# Reading an antibody interface with YabP

The target is YabP, a sporulation protein from Eubacteriales, and the sequence used here may cover only one domain of it.

Target sequence: MIHITQRAHMSLTGLEKVISMEPELVEVETTADHLAIKGQNLHAEKLDMEKGELQLTGTIQGMLYSDKKGKKKAAAIAKRLFR

The binder is an antibody Fv with two chains, VH and VL. Numbering runs sequentially along each chain.

Starting design: VH: EVQLQQSGPELVKPGASVKMSCKASGYSFTGDFMHWVKQKPGQGLEWIGYIILNSGYTKYNEKFKGKATLTSDKSSSTAYMELSSLTSEDSAVYYCARGVDLEYWGQGTLVTVSA VL: DIVMTQSPATLSVTPGDRVSLSCRASQSVFDLLHWYRQKSHESPRLLIKYATKLESGIPSRFSGSGSGSDFTLSINSVEPEDVGVYYCQNGLSSPKTFGSGTKLEIK

This is the structural model for those sequences.
């Protein structure tokens, strides 16, 4: 069990699918990965499917990556988001 | 080509349960998402929920919690929906739809609840 | 829940007419808005996703516009095969609600 409350804002590029945008869980697909973002009061400030951009706000408590082919690659997506 | 084959029509009595299936074939890049949608005769579409076949994760429309139960068998690429405590309000065609954005639809399963 | 409101409920047209079907979301869905057509006795078919993106195999006379909460499906020259019920859908969040539909029919 891990609690991380450091930033209330996340920017993502390379967005290909929005699975669900829920206050406690945001699930998306990028080019390589499925990304699950767990938190509280999560909502989008900006979302553009043509440009593949997401700006998410709220309390971010964790992130989980899974490869679309069944492998997890948590570090690769995090590097693109926090560069 | 993705194809979805749903189980045949059901005639059931009030208070019973029914379990229907949706078998997927072909390749779909959008993966293991299966949505379920209700349509009463002559009426519009109601989203029931989805199941992620790979993980078994489900998300339900609150209206259908306690009424519908979604399950899957990943090895056979088959999704299931069980409807419980049937009433006449449950008489409808039920569609499965595969893909994150409901890209591929089955032919529908007619459920008729008759006293 | 995001309520999707479609208008008109029924649209009677002559082949060749340009038509526009309206969909309004009760709160912003950004561009996560999908359009389906259901012909009589058939399953729904996805026409447009993300408000403006035509699916493969859909004729170019179909187009979508709008973002946020106001969306339009346009058919620039209606053909007899376009008869059916058109539904918009919230693709953003659960529940992924559909609009009540617009029935398109030929006079």
């Amino acid at each position: 069990m891990i609690h991380i409350t450091q930033r209330a804002h996340m920017s993502l590029t390379g967005l290909e699918k929005v699975i669900s945008m829920e206050p406690e869980l945001v699930e998306v697909e990028t080019t390589a990965d499925h990304l699950a973002i767990k938190g509280q009061n999560l909502h989008a400030e900006k979302l553009d499917m043509e440009k593949g951009e997401l700006q998410l706000t709220g309390t971010i408590q964790g992130m989980l990556y899974s490869d679309k082919k069944g492998k997890k690659k948590a570090a690769a997506i995090a590097k693109r988001l926090f560069r | 080509e993705v194809q979805l084959q749903q189980s045949g029509p059901e005639l059931v009595k009030p208070g019973a349960s029914v379990k229907m299936s949706c078998k997927a074939s072909g390749y779909s890049f959008t993966g293991d998402f299966m949505h379920w949608v209700k349509q009463k005769p002559g009426q519009g579409l109601e989203w029931i929920g989805y199941i992620i076949l790979n993980s078994g994760y489900t998300k339900y429309n609150e209206k259908f919690k306690g009424k519908a139960t979604l399950t899957s068998d990943k090895s056979s690429s088959t999704a299931y929906m069980e409807l419980s405590s049937l009433t006449s309000e449950d008489s409808a065609v039920y569609y499965c739809a595969r893909g994150v954005d409901l890209e591929y639809w089955g032919q529908g399963t007619l459920v008729t609840v008759s006293a | 829940d995001i309520v999707m409101t479609q208008s008109p409920a029924t649209l009677s047209v002559t082949p060749g007419d340009r038509v526009s079907l309206s969909c309004r979301a009760s709160q912003s869905v950004f561009d996560l808005l999908h359009w389906y057509r259901q012909k009589s006795h058939e399953s729904p078919r996805l026409l447009i996703k993300y408000a403006t993106k035509l699916e493969s195999g859909i004729p170019s006379r179909f187009s979508g516009s709008g973002s946020g909460s106001d969306f339009t499906l346009s058919i620039n020259s209606v053909e007899p095969e376009d008869v059916g019920v058109y539904y918009c859908q919230n693709g953003l969040s659960s529940p992924k609600t559909f609009g009540s539909g617009t029935k398109l029919e030929i006079k």

The site lies mainly on target strands spanning Glu16 to Glu22 and Ala44 to Asp48, with loop residues such as Met49 and Lys68 at its margins. All structures and effects on binding here are computed from a prediction of the interface, not measured. Each round is compared with the baseline, the best design up to that point.

## VL CDR3 and VH CDR2

Round 1. What does VL Ser94Thr do in CDR3?

Result: The calculation shows no real preference, and the baseline stays. Both residues hydrogen-bond to target Glu22 through backbone and side chain. Threonine keeps the hydroxyl, and its extra methyl finds no new partner.

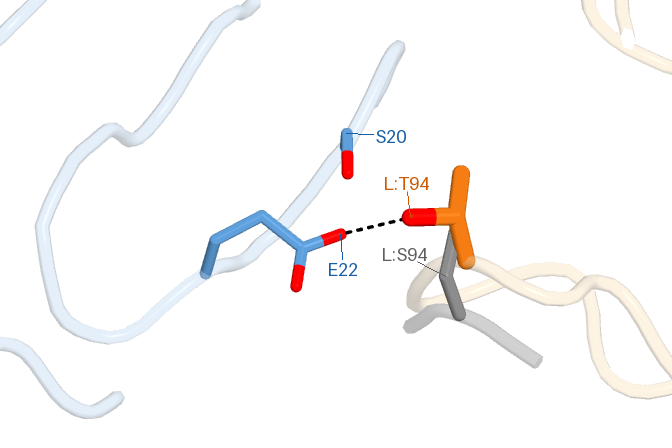
VL Ser94Thr near target Ser20 and Glu22, with the old side chain gray, the new one orange and target residues blue. Throughout, dashed lines are the polar contacts of just the one model drawn; only those that persist from model to model count as bonds in the text.

Round 2. What about VL Ser94Met at the same position?

Result: This replacement is favored by the calculation and enters the baseline. Methionine gives up the side-chain hydrogen bond to target Glu22, keeps the backbone one, and rests against target Ser20 and Glu22. The hydroxyl appears dispensable.

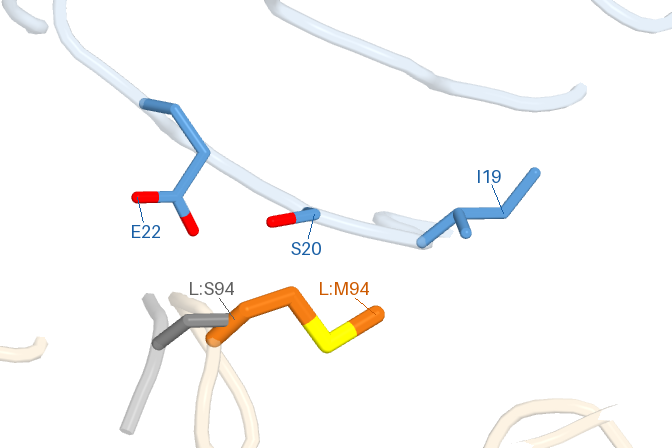
VL Ser94Met with target Ile19, Ser20 and Glu22.

Round 3. How does VH Tyr57Asn fare in CDR2?

Result: The calculation favors it, so Asn57 is carried forward. Neither the tyrosine nor the smaller asparagine touches the target consistently, which leaves the gain unexplained.

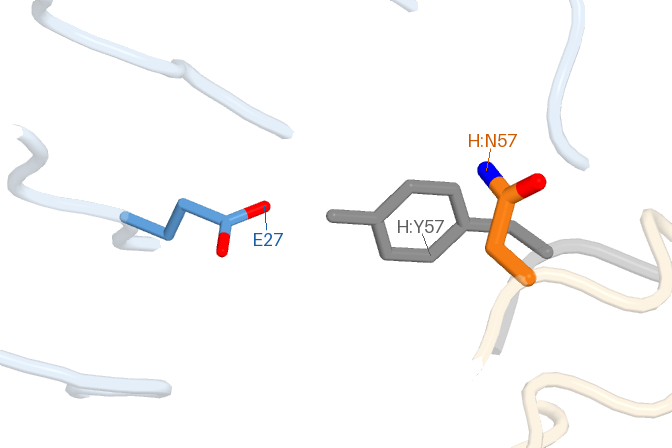
VH Tyr57Asn with target Glu27.

## Around target Lys17 and the neighboring strands

Round 4. What follows from VH Glu103Tyr in CDR3?

Result: It is disfavored by the calculation and set aside. Glu103 forms a salt bridge with target Lys17, whereas tyrosine makes no lasting contact. The salt bridge from VH Asp101 to that lysine also disappears. Lys17 is no longer close to the like-charged VL Lys49, but that relief apparently cannot make up for the lost pairing.

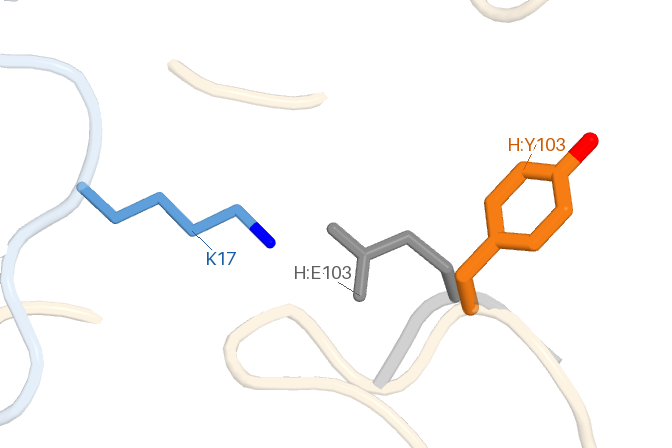
VH Glu103Tyr with target Lys17.

Round 5. How is VL Leu92Tyr in CDR3 received?

Result: The calculation disfavors it, and leucine stays. Leu92 lies against target Met21, and their backbones share a hydrogen bond. Tyrosine reaches further, to target Ala44 and Leu47, but loses that bond. VL Met94 also loses its hold on target Ser20 and Glu22, and VH Tyr50 leaves target Ile19. Although VH Lys59 gains a salt bridge with target Glu22, the larger ring seems to unsettle the loop's fit.

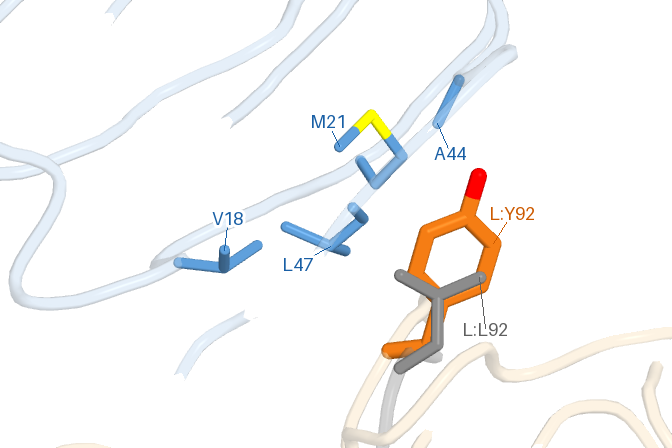
VL Leu92Tyr among target Val18, Met21, Ala44 and Leu47.

Round 6. What happens when VH Ile52Glu is paired with VL Met94Ala?

Result: The pair is favored by the calculation, and both join the baseline. Alanine sheds methionine's packing against target Ser20 and Glu22 but retains the backbone hydrogen bond to Glu22. VH position 52, in CDR2, has no regular target partner before or after. The contacts do not explain the improvement, and neither replacement can be credited alone.

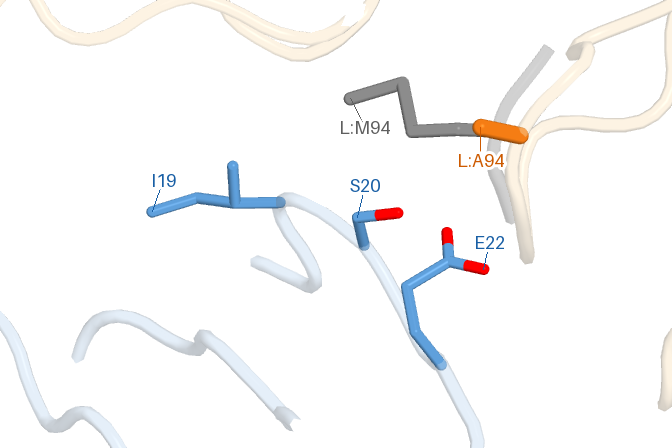
VL Met94Ala with target Ile19, Ser20 and Glu22.

Round 7. Where does VH Glu103Leu lead?

Result: Leucine is disfavored by the calculation, so the baseline keeps glutamate. As with tyrosine, both VH salt bridges to target Lys17 vanish and nothing replaces them. Two different uncharged side chains give the same pattern, suggesting that the acid at 103 helps hold the lysine where VH Asp101 can reach it.

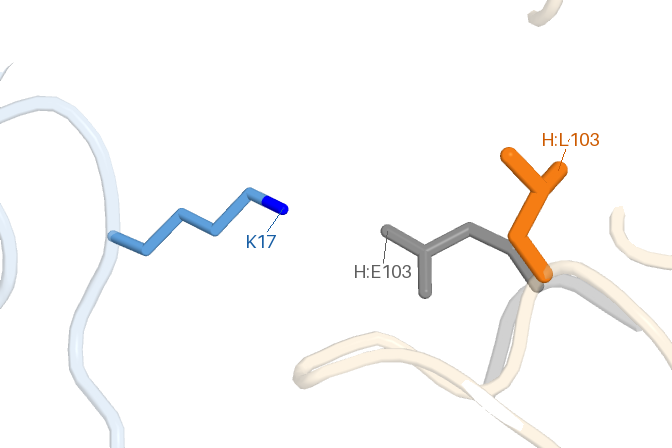
VH Glu103Leu with target Lys17.

Round 8. What comes of VH Glu103Asp together with VL Phe30Lys?

Result: The combination is strongly disfavored by the calculation and is dropped. The variant cannot be placed reliably on the target, so its contacts are unknown. In the baseline, VH Glu103 pairs with target Lys17, and VL Phe30 in CDR1 covers target Ala44, Glu45, Lys46 and Leu47. Aspartate keeps the charge but shortens the reach, while lysine trades a broad ring for a flexible, charged chain. Either or both could be responsible.

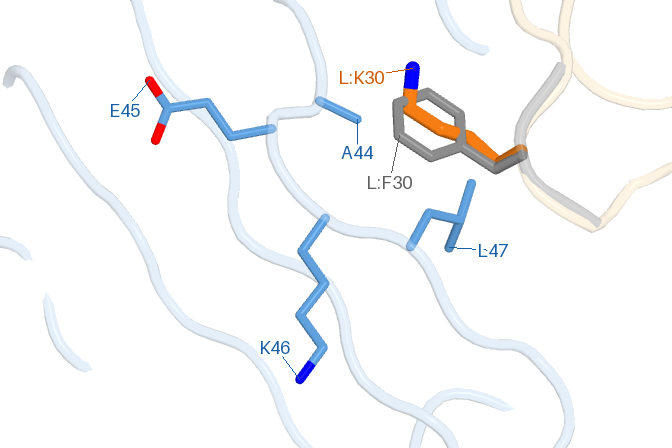
VL Phe30Lys, with the variant laid onto the earlier design's pose, beside target Ala44, Glu45, Lys46 and Leu47.

## VH CDR1 and the target's lysine-rich loop

Round 9. Does VH Gly31Asp make a difference?

Result: It is about neutral in the calculation, and glycine remains. Gly31 shares a backbone-to-backbone hydrogen bond with target Lys68. Aspartate exchanges this for packing against target Lys68 and Lys69, but forms no salt bridge despite its opposite charge.

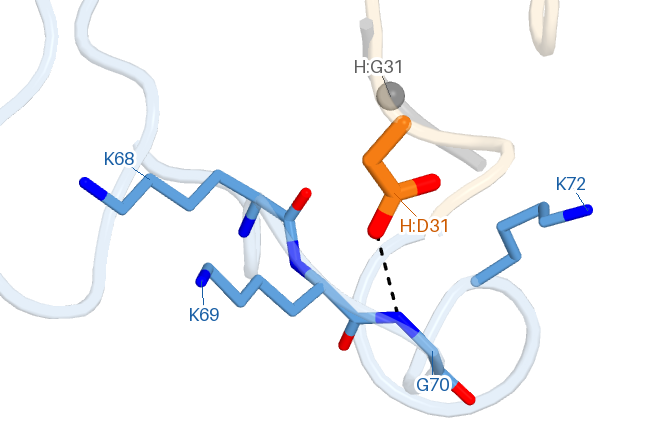
VH Gly31Asp near target Lys68, Lys69, Gly70 and Lys72.

Round 10. What is the effect of VH Phe33Trp with VH Asn54Leu?

Result: The calculation rates the pair level with the baseline, and neither is kept. Tryptophan sits against target Ile19 as phenylalanine does, so the larger ring adds no partner. In CDR2, Asn54 only grazes target Lys69 and Gly70, and leucine loses even that.

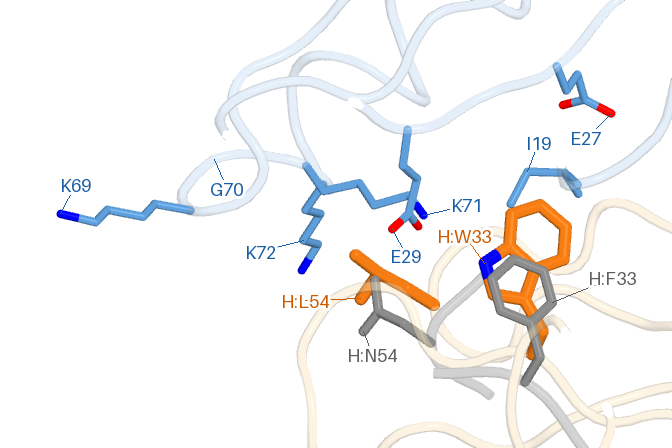
VH Phe33Trp and VH Asn54Leu, with target residues including Ile19, Lys69 and Gly70.

## From the central strands to the rim

Round 11. How do VH Val100Ile and VL Leu92Tyr fare together?

Result: They are disfavored by the calculation, and the baseline holds. Val100 in VH CDR3 touches target Lys17 and Ile19, while isoleucine touches only Ile19. Tyr92 repeats its earlier trade, reaching target Ala44 and Leu47 while losing the backbone bond to Met21. Hydrogen bonds from VL Ala94 to target Glu22 and from VL Lys96 to the backbone of target Ile19 go too. The tyrosine, already disfavored alone, may account for the decline, and isoleucine's own effect is unresolved.

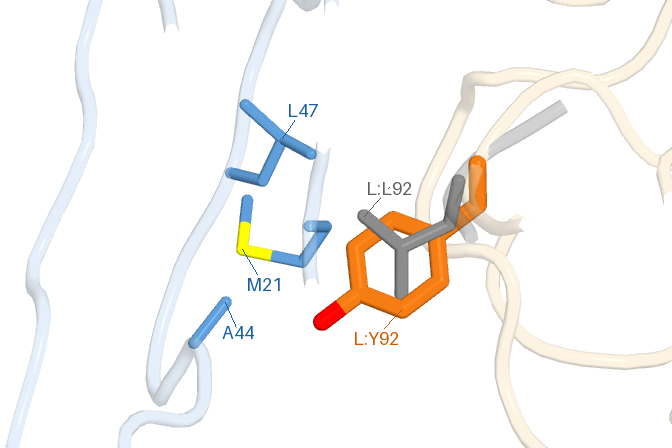
VL Leu92Tyr with target Met21, Ala44 and Leu47.

Round 12. What do VL Lys49Gln and VL Tyr50Phe bring?

Result: The pair is neither favored nor disfavored by the calculation and is not adopted. Glutamine at framework position 49 removes a positive charge near target Lys17 and just brushes that residue. Phenylalanine in CDR2 preserves tyrosine's contact with target Met49, suggesting that the ring matters more than its hydroxyl.

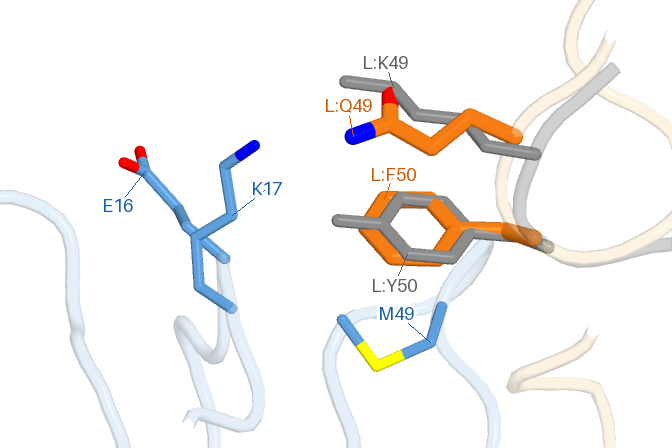
VL Lys49Gln and VL Tyr50Phe with target Glu16, Lys17 and Met49.

Round 13. And what of VL Tyr50Arg?

Result: The calculation disfavors it heavily, and tyrosine stays. Arginine still touches target Met49 and adds a hydrogen bond to the backbone of target Glu16. However, VH Asp101 and Glu103 both lose their salt bridges to target Lys17, and VL Asp31 stops packing against target Asp48. An extra positive charge near Lys17 plausibly disturbs its pairing, something neutral phenylalanine would not do.

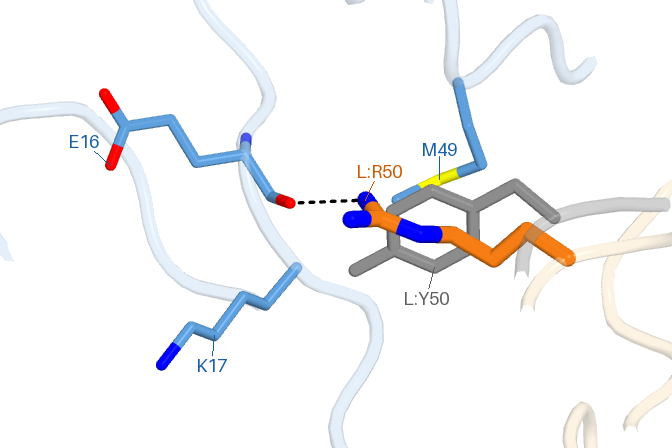
VL Tyr50Arg with target Glu16, Lys17 and Met49.

Round 14. How does the calculation treat VH Gly31Ser with VL Ser93Phe?

Result: It finds little difference, so the baseline is unchanged. Serine touches target Lys68 without glycine's backbone bond. In VL CDR3, Ser93 skims target Ser20, Met21 and Glu22, whereas phenylalanine settles against Met21. VH Lys59 gains a salt bridge to target Glu22, and VL Leu92 reaches target Leu47.

In exchange, contacts from VH Tyr50 to target Ile19 and from VL Leu32 to target Val18 are lost, along with VL Leu92's backbone bond to target Met21. Losing that bond is therefore unlikely to be the whole explanation for the Tyr92 outcomes.

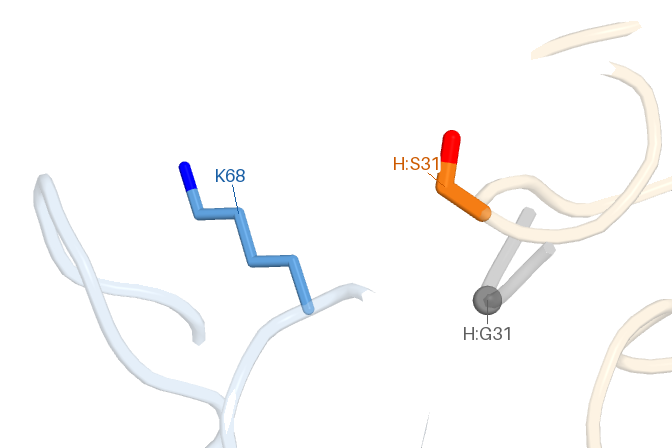
VH Gly31Ser with target Lys68.

Round 15. Does VH Thr30Val in CDR1 shift the balance?

Result: The calculation is essentially indifferent, and threonine is retained. It makes only glancing contact with target Lys68 and Lys69, and the similarly shaped valine with Lys69 alone. There seems to be little here to gain or lose.

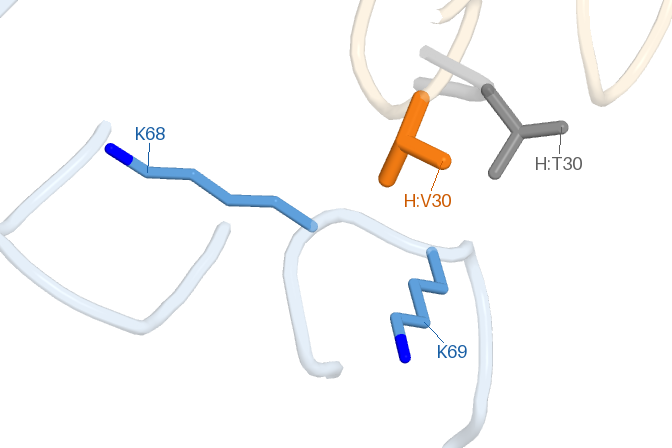
VH Thr30Val with target Lys68 and Lys69.

## What YabP wants from a binder

The best design overall comes from round 6 and carries VH Ile52Glu, VH Tyr57Asn and VL Ser94Ala. The calculation strongly favors it over the start and predicts its interface with confidence.

Final design: VH: EVQLQQSGPELVKPGASVKMSCKASGYSFTGDFMHWVKQKPGQGLEWIGYIELNSGNTKYNEKFKGKATLTSDKSSSTAYMELSSLTSEDSAVYYCARGVDLEYWGQGTLVTVSA VL: DIVMTQSPATLSVTPGDRVSLSCRASQSVFDLLHWYRQKSHESPRLLIKYATKLESGIPSRFSGSGSGSDFTLSINSVEPEDVGVYYCQNGLSAPKTFGSGTKLEIK

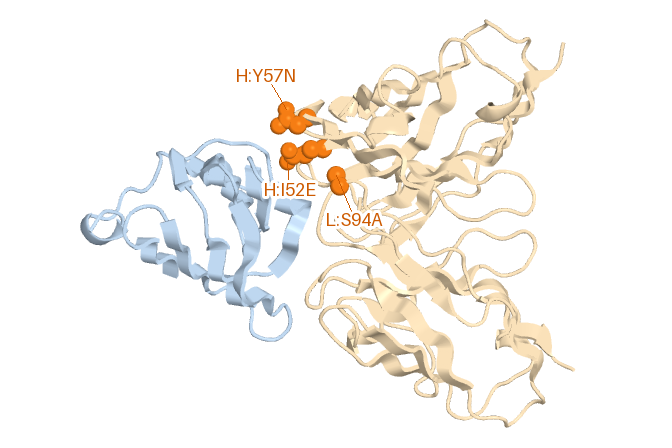
The final complex, with the target pale blue, the binder pale orange and side chains that differ from the start as orange spheres.

The predictions favor acids at VH 101 and 103 to pair with target Lys17, with glutamate at 103. They also favor keeping nonpolar cover over the strands. VH Phe33, Tyr50 and Val100 meet target Ile19, VL Phe30 spans target Ala44 to Leu47, and VL Leu32 touches target Val18, Leu47 and Met49. An aromatic ring at VL 50 suits target Met49.

Along target Ile19 to Glu22, the favored arrangement has leucine at VL 92, a backbone hydrogen bond from VL 94, where no hydroxyl is needed, and VL Lys96 bonded to the target backbone. VH 30 and 31 tolerate the changes tried, and the favored designs carry VH Glu52 and Asn57 for reasons the contacts do not reveal.

The predictions argue against uncharged side chains at VH 103, arginine at VL 50, tyrosine at VL 92, and combining VH Asp103 with VL Lys30. On this surface, a new contact is a poor bargain when it displaces the pairing around target Lys17 or loosens VL CDR3.